Designing a small helical binder for the toxin RelE

The target is RelE, an addiction module toxin from Paenibacillus: MYKVEIYEDEYGDSELKDWLRELKRRKNHGIKEARIVLNQIHYCIERIKWEGTYVPGQIAKHIVDDIWELRPDKYRVMFFQVKEGRFILLNHFRKETQKTPPKQIRKAIQLRDDWNKRNH

The starting design is a minibinder of 73 residues: QNFTDEQVDAAIARVKLFFAQLEALHKYAKRTGTVHTKEIIKARHALADGIADLMKKFIGDARFQDRLSEVLQ

A model of the two together, with the target as the first chain:
């Protein structure tokens, strides 16, 4: 089974963790949409834990180099694979267009590079 | 669509069974060195698709979503 981790910067901060925490808060306050999104995120993560990147395109899609996007509902979560069956989740965005915005790809690359630099 | 409590309970029970089958399949595949064979990959996809079908069918049911959150923890 693959392991899935969430990126943190050198200060231990994570935009993605902050977003997931807010979704959980909204779910706990009864917001139906937050609960559905969280279930979709957890399901997509379960798929890649079992199957890696050998999943249908509606679950995950290759973007560039080792950068992939997870596709929970109307959101996207960028990730990359490190050695030995590990994935690192990077940043998120809401899908507004068919193509992944270049700025989100640049952000994912920056976070992946930071992770690699600090996790020799 | 309106589902009865019994239909929601059965759907959640089936989701749990699919996850148990995925776990058993993974243990078998690890023990036998077959994790990456076509047969094991195909079987895993079929079980995972079963979960996805139930999630799609019951997406609008709040009881199902609450129970699913507990399973996916």
């Amino acid at each position: 089974m693959y392991k899935v981790e969430i990126y943190e910067d050198e200060y231990g901060d994570s935009e993605l963790k902050d977003w997931l925490r807010e979704l959980k808060r909204r779910k706990n306050h009864g917001i139906k949409e937050a609960r559905i999104v969280l279930n979709q995120i957890h399901y997509c993560i379960e798929r890649i834990k079992w199957e890696g990147t050998y999943v249908p395109g509606q679950i995950a899609k290759h973007i560039v180099d080792d950068i992939w996007e997870l596709r929970p509902d109307k959101y996207r979560v960028m990730f990359f694979q490190v050695k030995e069956g590990r994935f690192i989740l990077l940043n998120h965005f809401r899908k507004e267009t068919q193509k992944t915005p270049p700025k989100q790809i640049r952000k994912a690359i920056q976070l992946r590079d930071d992770w690699n630099k600090r996790n020799h | 669509q309106n589902f009865t409590d019994e239909q929601v309970d059965a759907a959640i029970a089936r989701v749990k069974l699919f996850f148990a089958q995925l776990e058993a399949l993974h243990k078998y595949a690890k023990r036998t060195g077959t994790v990456h064979t076509k047969e094991i990959i195909k079987a895993r996809h079929a079980l995972a698709d079963g979960i996805a079908d139930l999630m799609k069918k019951f997406i609008g049911d709040a009881r199902f979503q609450d129970r699913l959150s507990e399973v996916l923890q």

The site is a mostly helical face of RelE. At one end lie Arg35, Ile36 and Asn39, which meet the binder's third helix. Tyr43 sits in the middle, under the second helix. At the other end, Arg47, Trp50, Glu51 and Tyr54 also meet the second helix, while the first leans on Trp50. All structures and binding changes here are computational predictions, unconfirmed by measurement. Each variant is made from, and compared with, the best design so far, which we call the baseline.

We begin with two binder mutations, arginine 44 to lysine and glutamine 65 to arginine. Arg44, in the second helix, rests on the target's Trp50 and Glu51 and hydrogen-bonds to the Trp50 backbone. Gln65, in the third, touches Ile36 and hydrogen-bonds to Asn39. The predicted effect on binding is strongly detrimental. No reliable complex emerges, so we cannot tell which mutation is responsible.

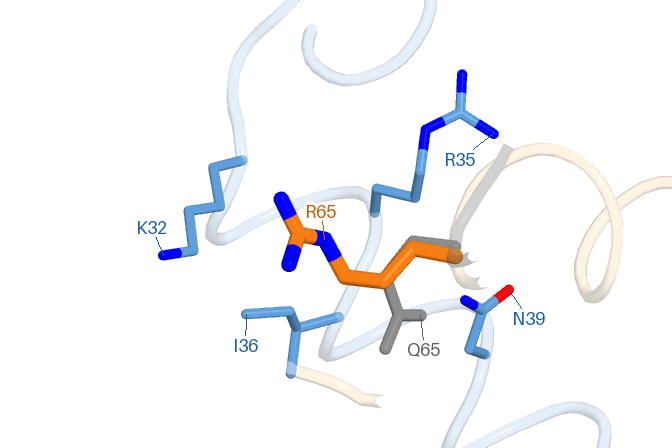
Glutamine 65 to arginine, with the old side chain in gray, the new one in orange, and the target's Lys32, Arg35, Ile36 and Asn39 in blue. Only one of the repeated predictions is pictured each time, with dashes for its possible hydrogen bonds; the text follows the consensus of the predictions, so the two can differ.

Next come glutamate 23 to arginine and glutamine 65 to histidine. Glu23, in the first helix, lies against the target's Trp50, and Gln65 bonds to its Asn39. This variant is thought to leave the binder far less able to bind, and its placement is uncertain. Both variants so far replace Gln65, which hints that its amide matters, though neither isolates it.

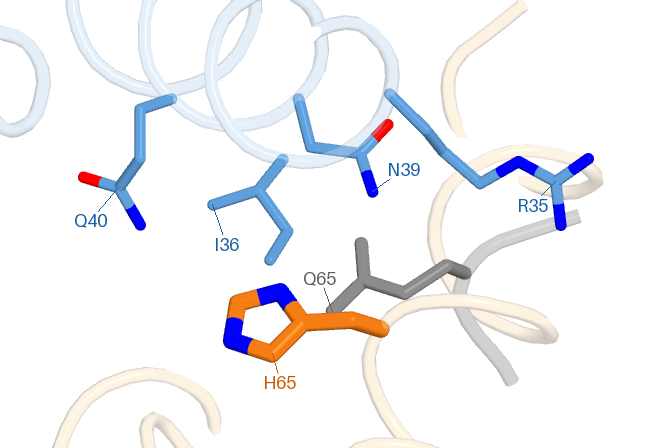
Glutamine 65 to histidine, beside the target's Arg35, Ile36, Asn39 and Gln40.

Now take methionine 55 to glutamine, in the second helix, where Met55 rests on the target's Tyr43. This mutation is predicted to weaken binding greatly, leaving no dependable arrangement to inspect. Glutamine is similar in length, so the likely trouble is a polar amide where the aromatic ring prefers a greasy neighbor.

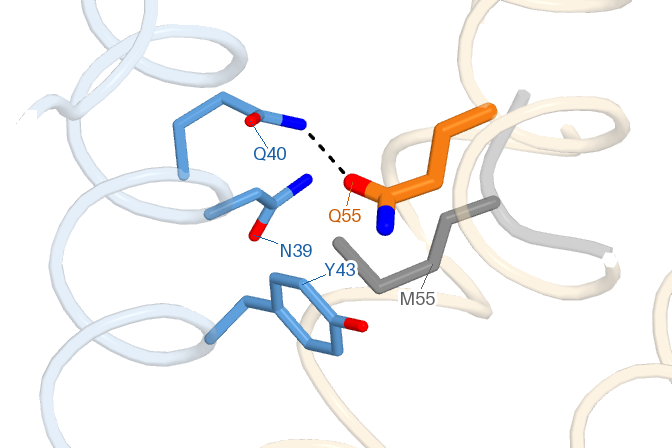
Methionine 55 to glutamine, with the target's Asn39, Gln40 and Tyr43.

Arginine 44 to asparagine shortens the residue that reaches the target's Trp50 and Glu51. Following this mutation, the modelled complex is about equally stable, and the baseline stays. Asn44 touches only Glu51, so the hydrogen bond to the Trp50 backbone appears dispensable.

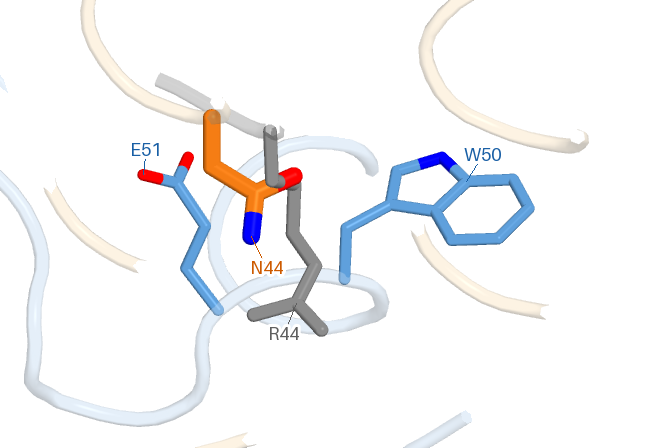
Arginine 44 to asparagine, near the target's Trp50 and Glu51.

In the same helix we pair histidine 45 to isoleucine with alanine 48 to glutamine. His45 hydrogen-bonds to the target's Glu51 and Tyr54 backbone, while Ala48 touches Arg47 and bonds through its own backbone to Tyr43. Once both are made, the predicted interaction is roughly preserved, and neither is kept. Ile45 only grazes Glu51, Gln48 adds a hydrogen bond to Tyr43, and the binder's Ala62 meets the target's Lys32. Gains and losses may cancel.

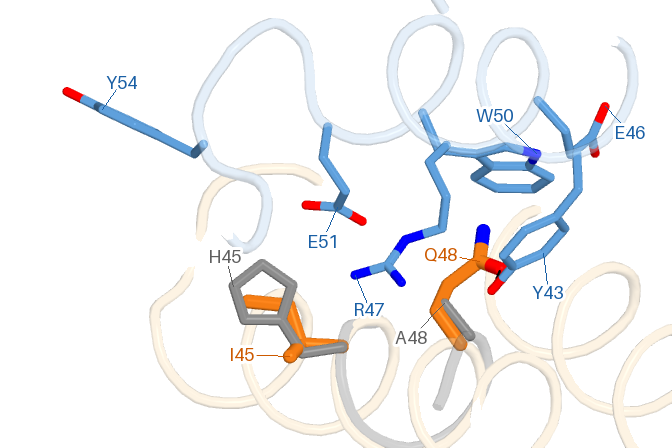
Histidine 45 to isoleucine and alanine 48 to glutamine, among the target's Tyr43, Arg47, Glu51 and Tyr54.

In the third helix we have aspartate 66 to tryptophan and leucine 68 to glutamine. Asp66 forms a salt bridge with the target's Arg35, and Leu68 lies against its Asn39. Relative to the baseline, the pair sharply weakens the computed association, and the binder finds no clear position. Added bulk at 66 or lost hydrophobic packing at 68 could be responsible.

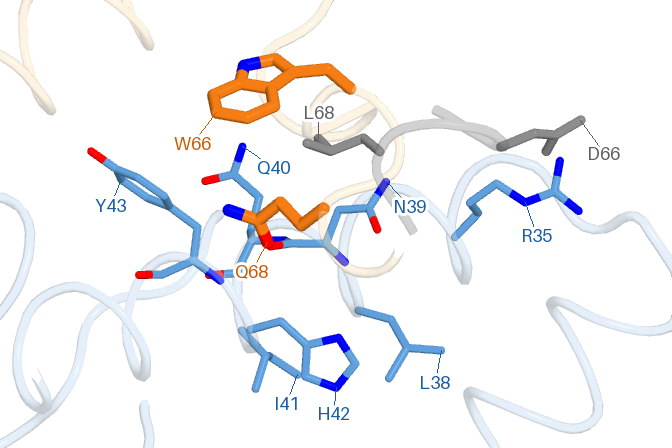
Aspartate 66 to tryptophan and leucine 68 to glutamine, overlaid on the baseline pose near the target's Arg35, Asn39 and His42.

Leucine 22 to phenylalanine and methionine 55 to isoleucine alter residues that touch the target's Trp50 and Tyr43, respectively. The predicted effect on binding is detrimental, with no trustworthy structure. Both replacements are hydrophobic, which suggests that shape also matters at one or both positions.

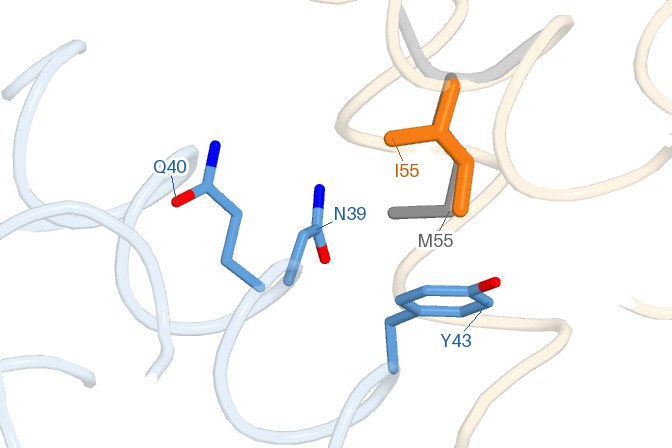
Methionine 55 to isoleucine, beside the target's Asn39, Gln40 and Tyr43.

Aspartate 66 to lysine reverses the charge of the residue that pairs with the target's Arg35. This variant is thought to leave the binder better able to bind, and it becomes the baseline. Lys66 lies along Arg35, and the binder's Ser69 gains a hydrogen bond to that arginine. Perhaps losing the salt bridge frees Arg35 to settle differently, though the contacts alone do not establish why that helps.

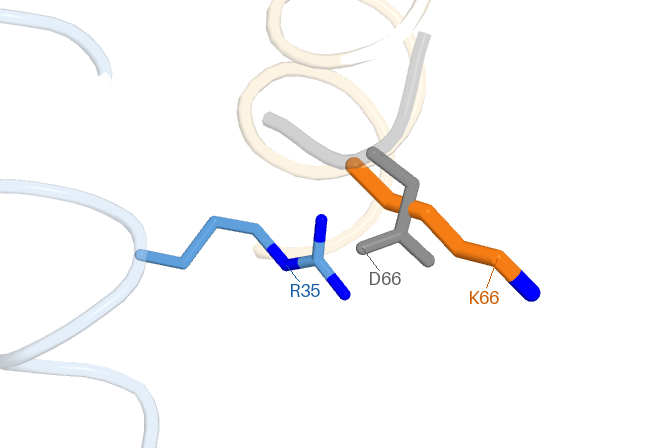
Aspartate 66 to lysine, next to the target's Arg35.

Further along the third helix is leucine 72 to lysine. Leu72 sits against the target's Asn39 and His42. The mutation is expected to weaken binding severely, and the complex becomes poorly defined. A charged side chain probably substitutes badly for leucine's compact nonpolar surface, even against polar neighbors.

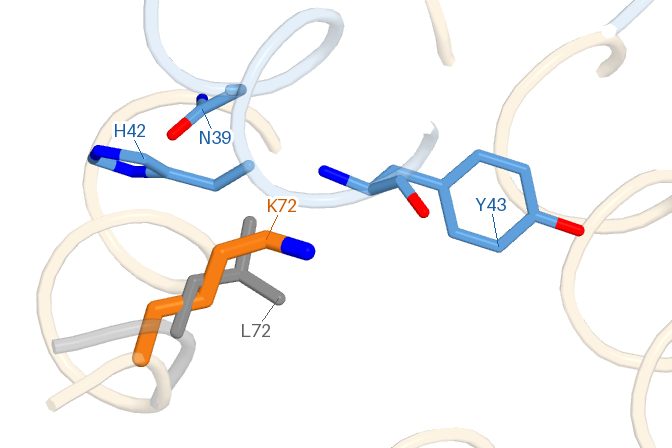
Leucine 72 to lysine, with the target's Asn39, His42 and Tyr43.

Alanine 48 to phenylalanine enlarges a residue that touches the target's Arg47 and has a backbone bond to its Tyr43. Following this mutation, the modelled complex is far more stable, and Phe48 joins Lys66 in the baseline. The backbone bond remains, and the ring nestles among Tyr43, Glu46, Arg47, Trp50 and Glu51. It likely fills room that alanine leaves empty, lined by aromatic rings and the carbon stems of charged side chains.

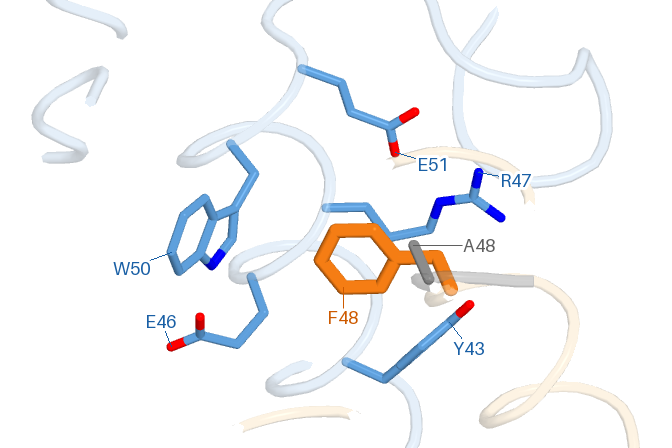
Alanine 48 to phenylalanine, among the target's Tyr43, Glu46, Arg47, Trp50 and Glu51.

Lysine 66 to arginine revisits the residue lying along the target's Arg35. Once it is made, the predicted interaction is much as before, so lysine stays. Arg66 makes the same contact, suggesting that the form of the charged tip matters little.

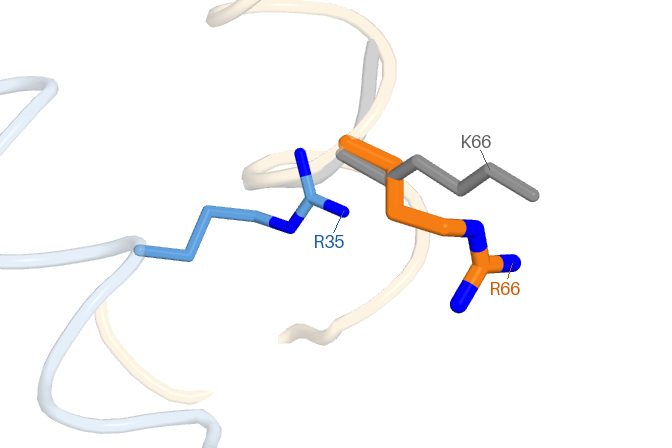
Lysine 66 to arginine, beside the target's Arg35.

Now consider phenylalanine 48 to arginine with glycine 60 to aspartate. Phe48 occupies the hollow between the target's Tyr43 and Trp50, while Gly60, in a loop, has no lasting contact with RelE. Relative to the baseline, the computed association is much weaker, with no settled geometry. A charge may suit the hollow poorly, or the loop may need glycine's flexibility.

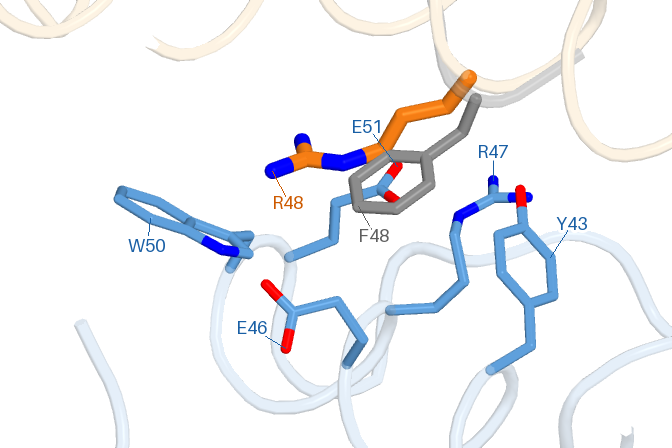
Phenylalanine 48 to arginine, with the target's Tyr43, Arg47, Trp50 and Glu51.

Another pair is phenylalanine 48 to leucine and alanine 52 to glycine. Phe48 sits in that hollow, and Ala52, a helical turn away, touches the target's Tyr43. The predicted effect on binding is favorable, and both mutations enter the baseline. Leu48 keeps the backbone bond to Tyr43 and contacts Arg47, Trp50 and Glu51. The Gly52 backbone also bonds to Tyr43, and the binder's Met55 now reaches the target's Asn39 and Gln40. Smaller side chains may let the helix sit closer, but we cannot credit either mutation alone.

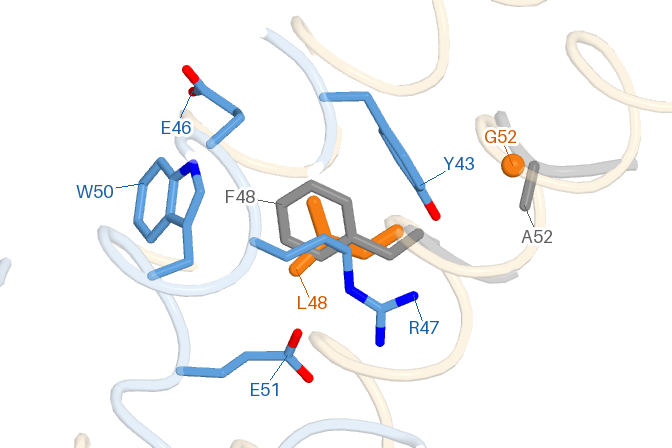
Phenylalanine 48 to leucine and alanine 52 to glycine, near the target's Tyr43, Arg47, Trp50 and Glu51.

With arginine 44 to leucine, we change a residue that now just rests on the target's Trp50. This variant is thought to be far less able to bind, and it has no convincing placement. Since asparagine is tolerated in the starting design, the position may prefer a polar residue, although the contacts do not explain so large a loss.

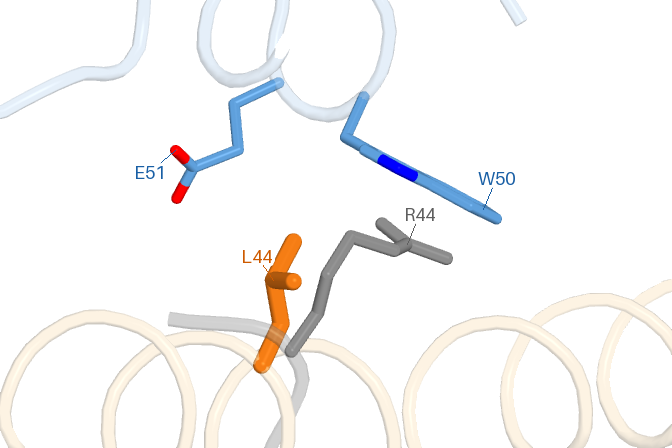
Arginine 44 to leucine, overlaid on the baseline pose beside the target's Trp50 and Glu51.

Next are leucine 48 to histidine and methionine 55 to histidine. Leu48 contacts the target's Arg47, Trp50 and Glu51, and Met55 its Asn39, Gln40 and Tyr43. Together the mutations are predicted to weaken binding greatly, leaving the new contacts unknown. Rigid polar rings plausibly fit poorly at one or both of these nonpolar positions.

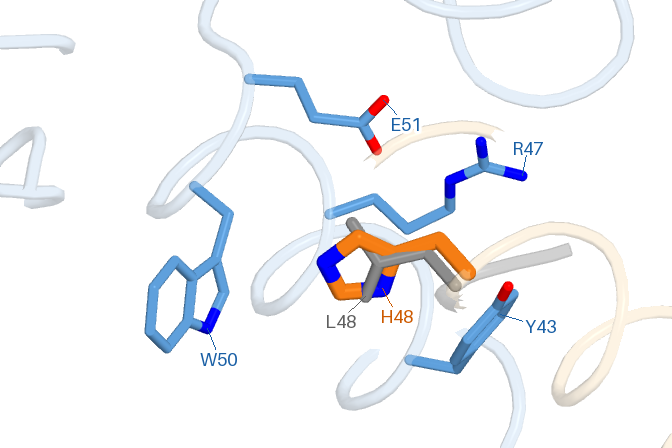
Leucine 48 to histidine, among the target's Tyr43, Arg47, Trp50 and Glu51.

Histidine 45 to lysine comes with glutamine 73 to aspartate. His45 hydrogen-bonds to the target's Glu51 and touches its Tyr54, while Gln73, at the binder's end, brushes the target's Lys27. Following these mutations, the modelled complex is about as stable, and the baseline holds. Lys45 forms a salt bridge with Glu51 and bonds to the Tyr54 backbone, and Asp73 pairs with Lys27. However, Lys45 approaches the like charge of Arg47, and the binder's Ser69 loses its bond to Arg35, which may offset the gains.

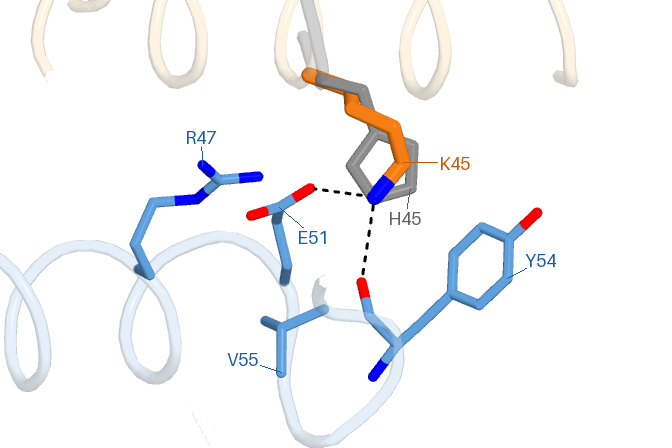
Histidine 45 to lysine, with the target's Arg47, Glu51, Tyr54 and Val55.

Lysine 66 to serine puts a small neutral residue where lysine lies along the target's Arg35. Once it is made, the predicted interaction is essentially preserved, and lysine is retained. Ser66 still touches Arg35. Because lysine, arginine and serine perform alike, the earlier gain probably comes from removing aspartate rather than adding positive charge.

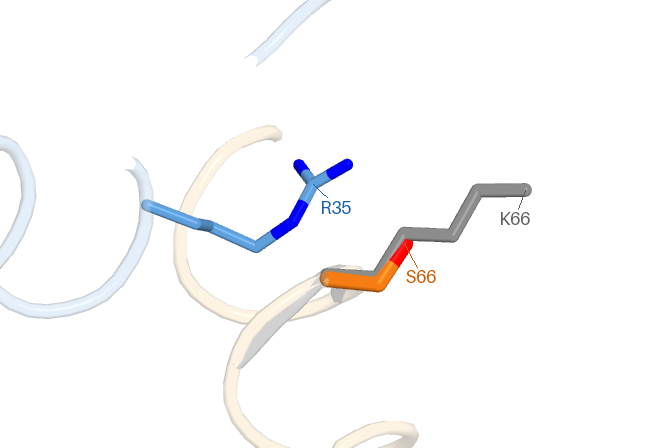
Lysine 66 to serine, next to the target's Arg35.

The best design overall carries alanine 48 to leucine, alanine 52 to glycine and aspartate 66 to lysine. It is predicted to bind far better than the start, through a confidently modelled interface. Its sequence is: QNFTDEQVDAAIARVKLFFAQLEALHKYAKRTGTVHTKEIIKARHALLDGIGDLMKKFIGDARFQKRLSEVLQ

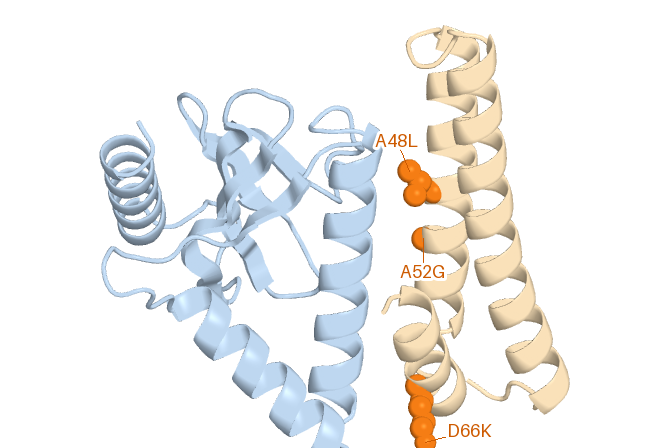
The whole final complex, with RelE in pale blue, the binder in pale orange, and the side chains that differ from the start as orange spheres.

So what does RelE want from a binder? The predictions favor a hydrophobic side chain larger than alanine at binder position 48, reaching the target's Arg47, Trp50 and Glu51. Phenylalanine serves well, and leucine together with glycine at 52 serves better. They favor methionine at 55 over the target's Tyr43, and leucine at 72 against its Asn39 and His42. The binder's Gln65 and Ser69 supply hydrogen bonds to Asn39, its Asp49 pairs with Arg47, and its first helix covers Trp50, though none of these is tested alone.

At the edges, the predictions allow more freedom: arginine or asparagine at binder position 44, several side chains at 45, and lysine, arginine or serine at 66. They argue against aspartate at 66, leucine at 44, glutamine at 55 and lysine at 72, and, less certainly, against arginine or histidine at 48 or 65. Extra salt bridges bring no clear predicted benefit here. What the predictions favor most is close nonpolar packing around the target's Tyr43 and Trp50.